Designing a nanobody against a DUF3263 protein

The target is a DUF3263 domain-containing protein from Actinomycetota, and the sequence used may be just one domain of it.

Target: MSDANPMIASSGLSEIDERLLDFEASWWSATDNKEAAILERFGLSSPRYYQQLNALIDRPEALAYAPMLVKRLRRQRQRRQEQRSARHLGAHSVI

Starting nanobody: QVQLQESGGGLVQAGGSLRLSCAASGGTISNMDIAWFRQAPGKAREFAAGIEARSSITDYEDSVKGRFTISRDNAKNTMYLQMNSLKPEDTAVYYCAAQEIIYDGGTVAYKPFPYWGKGTQVTVSS

Co-folded model of the target and the binder:
């Protein structure tokens, strides 16, 4: 509703960065082919998109813009890293 | 459409505790990401604590981790922020906020947290 939402008005993100986060928040409701939508909306291959997204979510400006989304994405990344390490270490479960 | 009403703010001595409540109407909070933000005098509004829709996974800013606990009571459609070991730096207006997860194939993305309460003042005296 309000454009005065402080998360929007003073994010410090470029328009493309905001669009990447907005797309991550909503893509599943708009398409069942994420890769095609990424190419159409951003002109990016999936590897380049995820490279950009992973760099973006480490920035404090992204956390200020979409805190719940960014923290969720960081957790998902951390879980993938821990699962990868657990496979290398055998049956030890960390999560 | 979704309306949020905060309560439980007030004046408290450093080291004390308060519990804030955020009652929701016009929507069901179990299907929403719910968060508390705070704004200290002369500063930008900042995220303090959040709880994810359905999964109930919680997140906290580092400055409040271990002292604040967010929770919700779906039967009462109400979210809570338990604030312990309060410090003068916690003095702020606290806002409850909510965002829906869009499941219906719509293309319009909501900006983060379109629904906000009017805020409740918390003042921690030294």
């Amino acid at each position: 509703m309000s454009d005065a939402n402080p998360m929007i008005a003073s994010s410090g993100l470029s328009e493309i960065d905001e669009r990447l986060l907005d797309f991550e928040a909503s893509w599943w409701s708009a398409t069942d082919n994420k890769e095609a939508a990424i190419l159409e909306r951003f002109g990016l291959s999936s590897p380049r998109y995820y490279q950009q997204l992973n760099a973006l979510i480490d920035r404090p400006e992204a956390l200020a813009y979409a805190p719940m989304l960014v923290k969720r994405l960081r957790r998902q990344r951390q879980r993938r890293q821990e699962q990868r390490s657990a496979r290398h270490l055998g049956a030890h479960s960390v999560i | 459409q979704v309306q949020l009403q905060e309560s439980g703010g007030g004046l408290v001595q450093a080291g004390g505790s308060l519990r804030l409540s955020c009652a929701a109407s016009g929507g069901t909070i179990s299907n929403m990401d719910i968060a508390w933000f705070r704004q200290a005098p002369g500063k930008a509004r900042e995220f303090a604590a959040g709880i994810e829709a359905r999964s109930s996974i919680t997140d906290y800013e580092d400055s409040v981790k271990g002292r604040f606990t967010i929770s919700r009571d779906n039967a009462k459609n109400t979210m809570y922020l338990q604030m312990n070991s309060l410090k003068p730096e916690d003095t702020a207006v606290y806002y409850c906020a909510a965002q829906e997860i869009i499941y219906d194939g719509g293309t319009v993305a909501y900006k983060p947290f379109p629904y906000w309460g009017k805020g409740t003042q918390v003042t921690v005296s030294s």

The site is mostly helical and includes the hydrophobic P67 and M68 beside the basic K71, R72 and R75. Initially, the nanobody's F37 and F47 rest against the hydrophobic patch, while its D33, E52 and D59 form salt bridges with the arginines. Numbering is sequential along each chain, with no antibody scheme.

All structures and outcomes here are computed predictions, untested by experiment. Each variant is made from the baseline, the best design so far, and compared with it. Edited residues always belong to the nanobody, and the partners they touch belong to the target.

Q: In the CDR3 loop, I101 only grazes W28, and Y110 has no lasting partner. What do I101V and Y110K do?

A: This variant is expected to be a much stronger binder, and both edits enter the baseline. V101 makes no consistent contact, and K110 lies near the target's R41, a like charge. These contacts do not explain the gain.

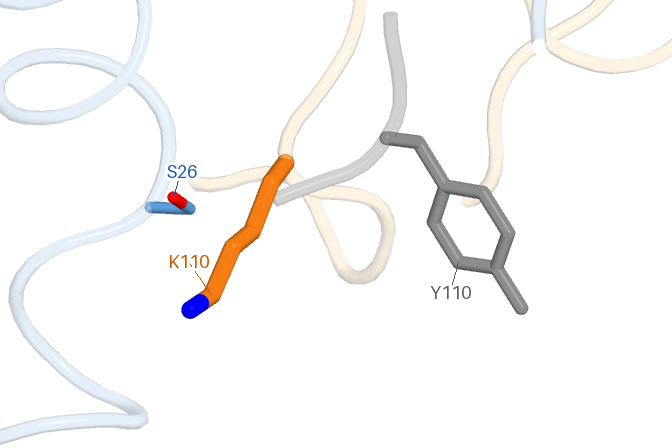
Y110K near target S26, with the old side chain gray, the new one orange and target residues blue. The close-ups each come from a single predicted structure, whose polar contacts are dashed; the text goes by what most predictions agree on, which may be fewer bonds.

Q: D59 in CDR2 lies against K71 and pairs with R75. T107 hydrogen-bonds with A25 and W28, and V108 brushes W28. What follows from D59N, T107D and V108Y?

A: A weaker binder is expected, so the baseline stays. The nanobody repositions, with Y108 against F23, W27, A30 and R41. N59 touches M68 and K71 but offers R75 only a neutral hydrogen bond, and D107 has no partner. The lost polar contacts may outweigh the new aromatic packing.

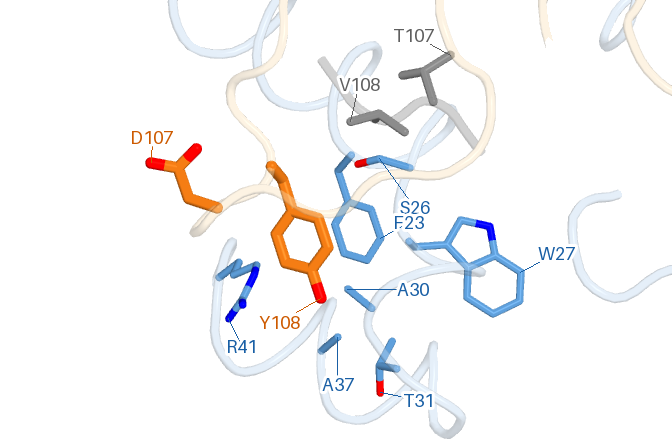
V108Y and T107D near target F23, W27, A30 and R41, with the old binder overlaid on the new pose.

Q: T107 bonds with A25 and W28, P112 bonds to N5 and rests on Y65 and A66, and P114 has no regular partner. How do T107G, P112G and P114R fare?

A: The result is expected to be a far stronger binder, and all three edits are carried forward. In a changed pose, the backbone of G107 bonds to S29 and that of G112 to the backbone of Y65, while R114 stays unengaged. Salt bridges form from nanobody D62 to K71 and from D104 to R41, and V108 meets D22. E52 loses R75, and F113 leaves M68. Adding glycines and removing prolines plausibly lets CDR3 settle more closely, though no edit can be credited alone.

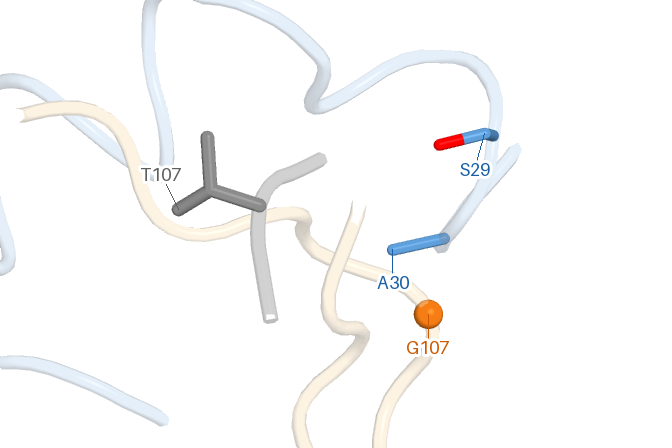
T107G near target S29 and A30, with the old binder overlaid on the new pose.

Q: I51 in CDR2 skims M68, D104 forms a salt bridge with R41, and R114 has no fixed partner. What about I51T, D104Y and R114L?

A: The baseline holds, as this is expected to be a weaker binder. T51 and L114 behave like their predecessors, while Y104 touches and hydrogen-bonds to D22. Nanobody K111 gains contact with D22, but K110 loses its salt bridge there and V108 leaves R41. The lost charge pairs are a likely cost.

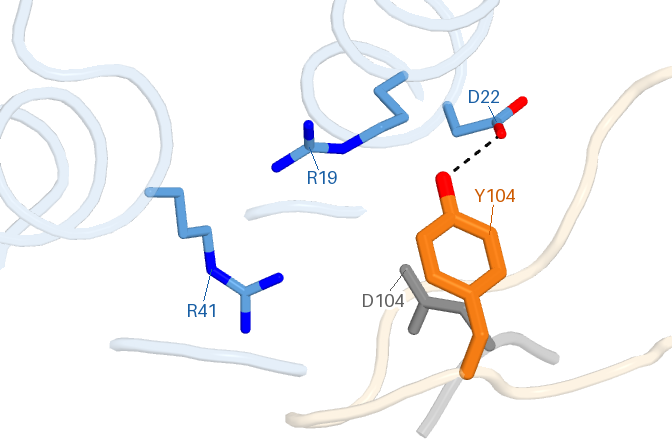
D104Y with target R19, D22 and R41.

Q: R54 in CDR2 makes no lasting contact, and the backbone of G106 hydrogen-bonds to R41. What happens with R54S and G106Y?

A: A much weaker binder is predicted. S54 remains unengaged, and Y106 leans on R41 without the backbone bond. Nanobody V108 loses R41 and K111 loses Y65, suggesting that a side chain at 106 disturbs the rest of the loop.

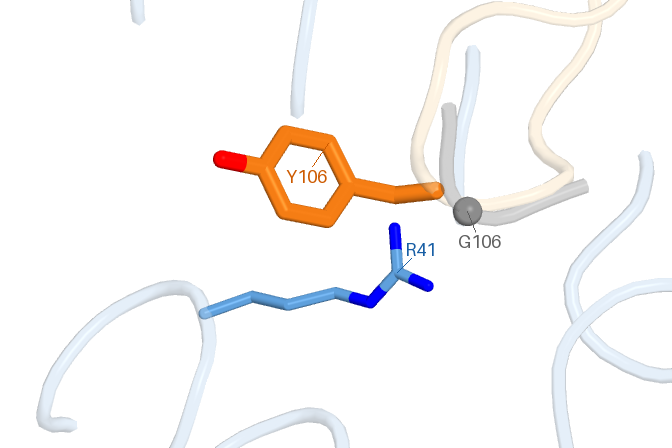
G106Y beside target R41.

Q: G107 bonds to S29 through its backbone, and F113 rests on P67. How does the pair G107R and F113T do?

A: It is expected to give a far weaker binder. The model cannot place it reliably, so new contacts are unknown. Arginine may crowd the loop near S29, and threonine offers P67 less hydrophobic surface.

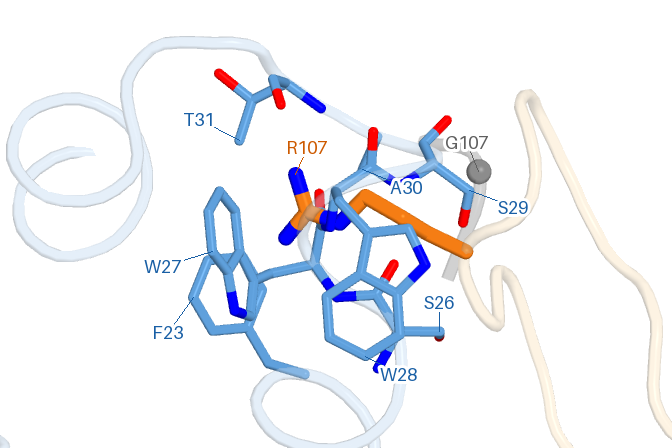
G107R near target S26, W28, S29 and A30, with the variant overlaid on the earlier pose.

Q: E52 in CDR2 touches M68 and pairs with R72, while the G106 backbone bonds to R41. What comes of E52Q and G106A?

A: Small as the edits are, the variant is expected to be a much weaker binder. No dependable arrangement emerges. Glutamine cannot form the salt bridge, and alanine restricts the backbone, so either could be responsible.

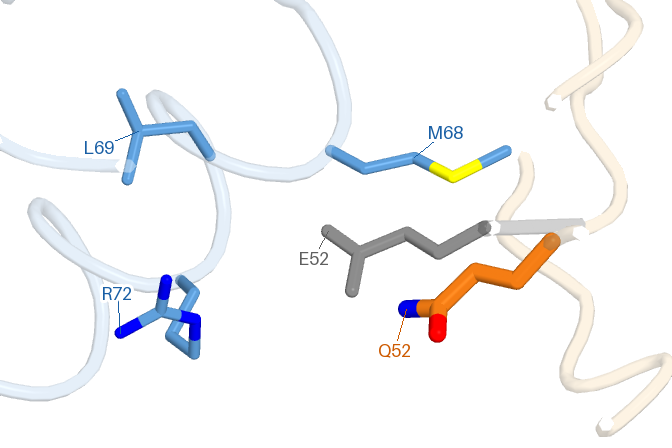
E52Q with target M68, L69 and R72.

Q: Again G106 has its backbone bond to R41, and R114 has no regular partner. What do G106L and R114I bring?

A: The prediction is a far weaker binder. L106 lies against R41, I114 brushes A64 and Y65, and nanobody G112 loses its bond with Y65. Hydrophobic contact seems a poor replacement for these backbone bonds.

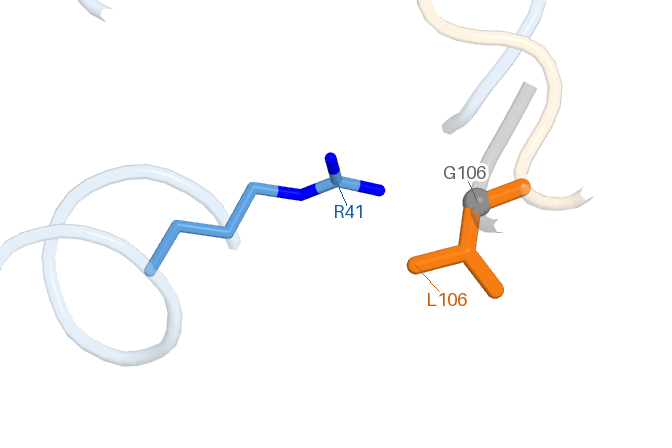
G106L beside target R41.

Q: G106 bonds to R41. K110 forms salt bridges with E18 and D22 and a hydrogen bond with Y65. What if G106S is combined with K110Y?

A: This is expected to be a much weaker binder. The nanobody moves, leaving S106 without a partner and Y110 against D22 and A25. Nanobody A109 replaces V108 at D22, and the salt bridges of D62 and D104 disappear. Tyrosine cannot balance the acidic patch as lysine does, which probably contributes.

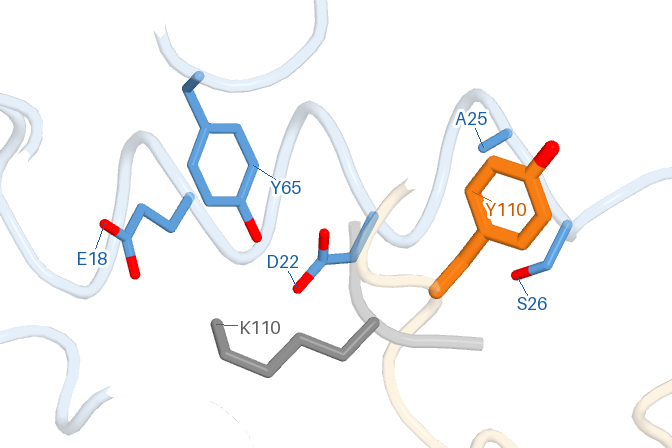
K110Y with target E18, D22, A25, S26 and Y65.

Q: V108 nestles against D22, F23 and R41, K110 pairs with E18 and D22, and Y115 has no stable contact. How do V108E, K110F and Y115S turn out?

A: A far weaker binder is expected, and its placement is uncertain. The edits remove a positive charge and add a negative one near the target's D22, which probably makes that approach unfavorable.

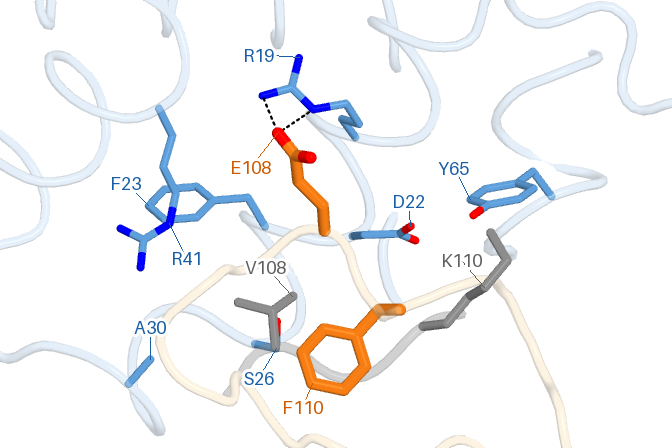
K110F and V108E near target D22, F23, R41 and Y65.

Q: D104 pairs with R41, and the backbones of G107 and A109 bond to S29 and S26, respectively. What is the effect of D104G, G107L and A109V?

A: Together they are predicted to make a much weaker binder, with no trustworthy model of the complex. Glycine gives up the salt bridge, and the bulkier side chains may keep the backbone from reaching the target's serines.

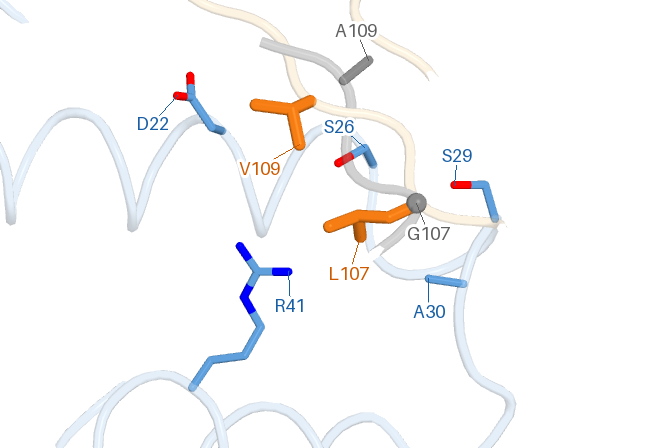
G107L and A109V near target S26, S29, A30 and R41.

Q: Y103 lightly touches S29, and the A109 backbone bonds to S26. Where do Y103I and A109P lead?

A: They lead to what is expected to be a far weaker binder. I103 rests on S29 and P109 on S26. Nanobody R54 gains W28, but V108 loses R41 and K110 loses its bond to Y65. Proline has no backbone NH and stiffens the loop, which could explain the missing bond to S26.

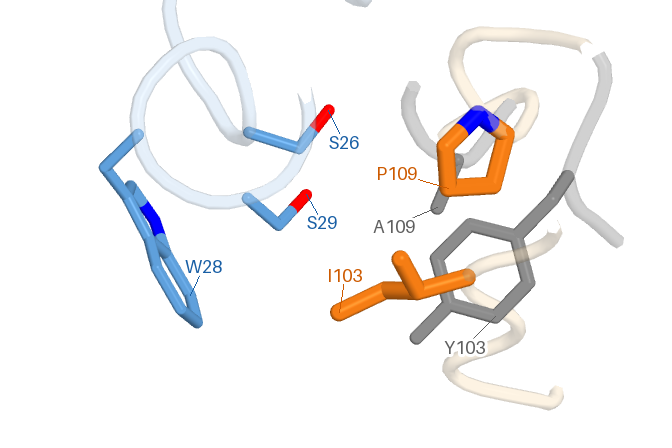
A109P and Y103I with target S26, W28 and S29.

Q: Y103 grazes S29, G106 bonds to R41, and V108 contacts D22, F23 and R41. What do Y103A, G106R and V108I do?

A: This variant is expected to be a much weaker binder. It sits differently, with A103 unengaged, R106 skimming S29 and A30, and I108 keeping only D22 and F23. Nanobody D104 loses its salt bridge, and K110 and K111 lose their bonds to Y65. Replacing glycine may reshape the loop and pull it from R41.

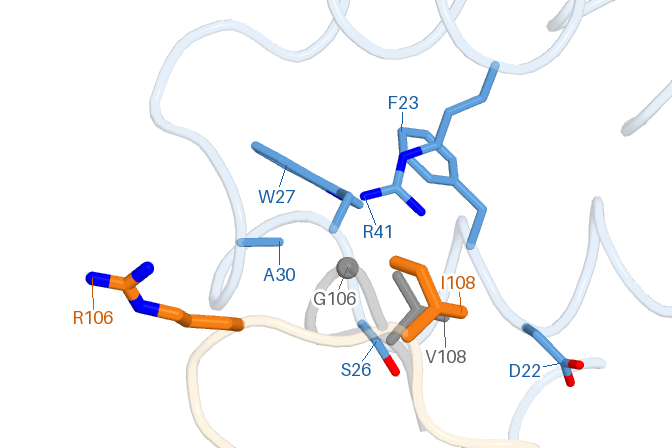
V108I and G106R near target D22, F23, A30 and R41.

Q: T28 in CDR1 has no lasting contact, and A109 bonds to S26. K111 lies along A25, Y65 and A66, its backbone bonding to D22 and Y65. How do T28A, A109P and K111A compare with the baseline?

A: The model predicts a far weaker binder. In an altered pose, A28 stays unengaged, P109 brushes D22, and A111 touches L21, keeping the D22 bond but losing Y65. Nanobody R54 and F113 gain W28 and M68, respectively, but V108 leaves D22 and the D62 and D104 salt bridges break. Alanine is probably too short to cover the surface that lysine spans.

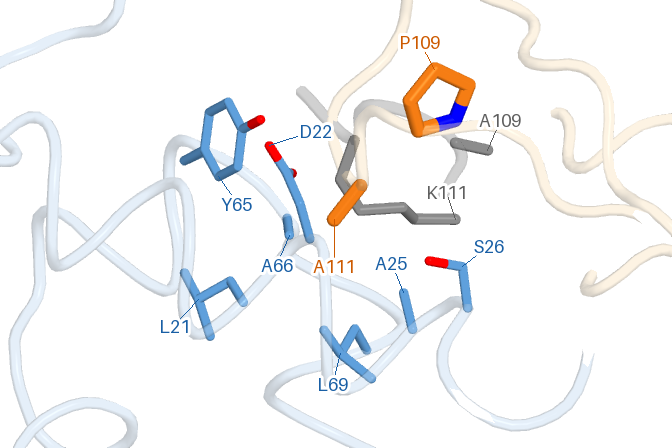
K111A and A109P near target L21, D22, S26 and Y65.

Q: The G106 backbone bonds to R41, and the K111 backbone to D22 and Y65. What results from G106S and K111P?

A: A much weaker binder is expected. The nanobody shifts, S106 has no partner, and P111 touches D22, A25, Y65 and A66 without hydrogen-bonding. F113 gains M68, but D104 loses R41 and V108 loses F23 and R41. Packing at 111 may be insufficient without the backbone bonds.

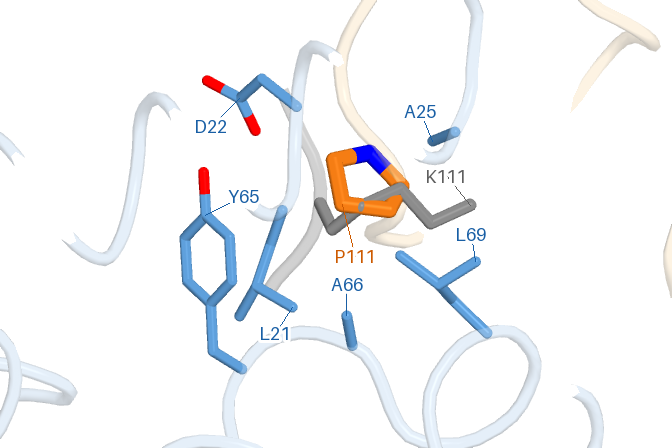
K111P near target D22, A25, Y65 and A66.

Q: G107 uses its backbone to bond with S29, and R114 makes no consistent contact. What about G107S and R114H?

A: The pair is expected to yield a far weaker binder. S107 bonds to the backbone of S29, and H114 remains unengaged. Nanobody D104 loses its salt bridge and V108 loses D22 and F23, hinting that even a small side chain at 107 displaces its neighbors.

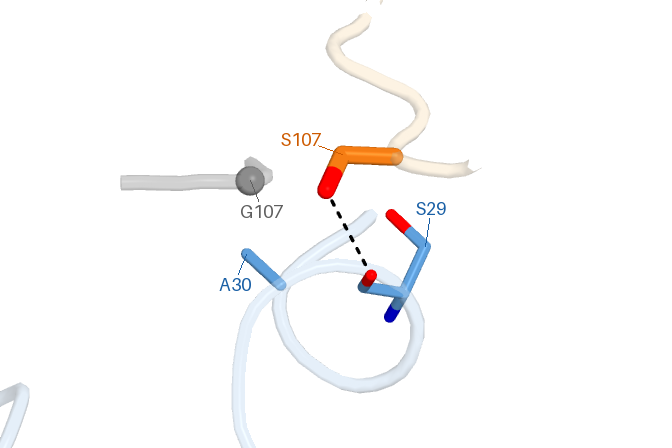
G107S near target S29 and A30, with the old binder overlaid on the new pose.

Q: E100 has no regular partner, K110 pairs with E18 and D22, and G112 bonds backbone to backbone with Y65. How do E100R, K110Y and G112A fare?

A: The expectation is a much weaker binder, whose position the model leaves unresolved. Losing the lysine's charge is a plausible cause, and alanine at 112 may hinder the approach to Y65.

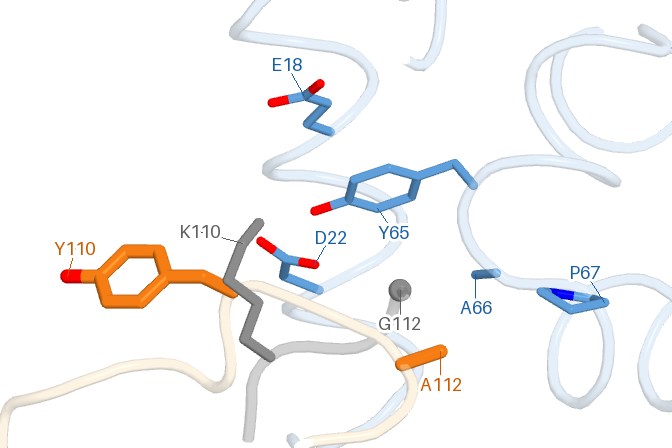
K110Y and G112A near target E18, D22, Y65 and A66.

Q: The backbones of G106, A109 and K111 bond to R41, to S26, and to D22 and Y65, respectively. What do G106N, A109P and K111A produce?

A: This is expected to be a far weaker binder. The binder resettles with N106 unengaged, P109 against S26, and A111 touching L21 and still bonded to D22. F113 gains M68, but nanobody Y60 and D62 lose K71, and D104 loses R41. Disturbing CDR3 appears to loosen framework contacts too.

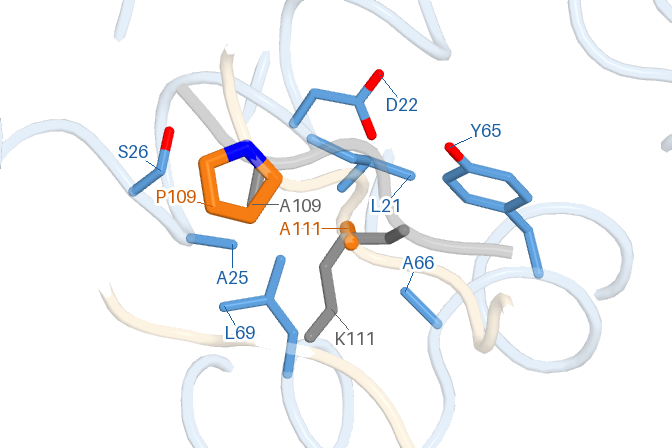
K111A and A109P near target L21, D22, S26 and Y65.

The best design overall carries I101V, T107G, Y110K, P112G and P114R. It is expected to be a much stronger binder than the starting nanobody, and its interface is modelled with confidence.

Final nanobody: QVQLQESGGGLVQAGGSLRLSCAASGGTISNMDIAWFRQAPGKAREFAAGIEARSSITDYEDSVKGRFTISRDNAKNTMYLQMNSLKPEDTAVYYCAAQEVIYDGGGVAKKGFRYWGKGTQVTVSS

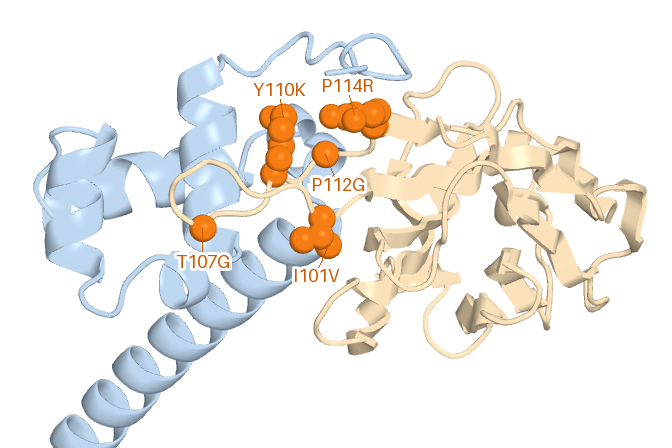
The final complex, with the target pale blue, the binder pale orange and side chains that differ from the start as orange spheres.

Against this target, the predictions favor a CDR3 that lays its backbone along the surface. That means glycine at nanobody positions 106, 107 and 112, bonding to the target's R41, S29 and Y65, and a small alanine at 109 by S26. They also favor matched charges: K110 for the target's E18 and D22, D104 for R41, and the acidic E52, D59 and D62 for R72, R75 and K71. Nanobody V108 supplies compact packing by F23, and K111 a long side chain across A25, Y65 and A66. The aromatic F37, F47 and F113 cover the hydrophobic patch around P67, although the first two were never varied.

The predictions argue against side chains at those glycines, proline at 109 or 111, an aromatic residue at 110, and giving up salt bridges for packing. Because every variant combines edits, these preferences are inferences, best supported where they recur, as at 106, 107 and 110.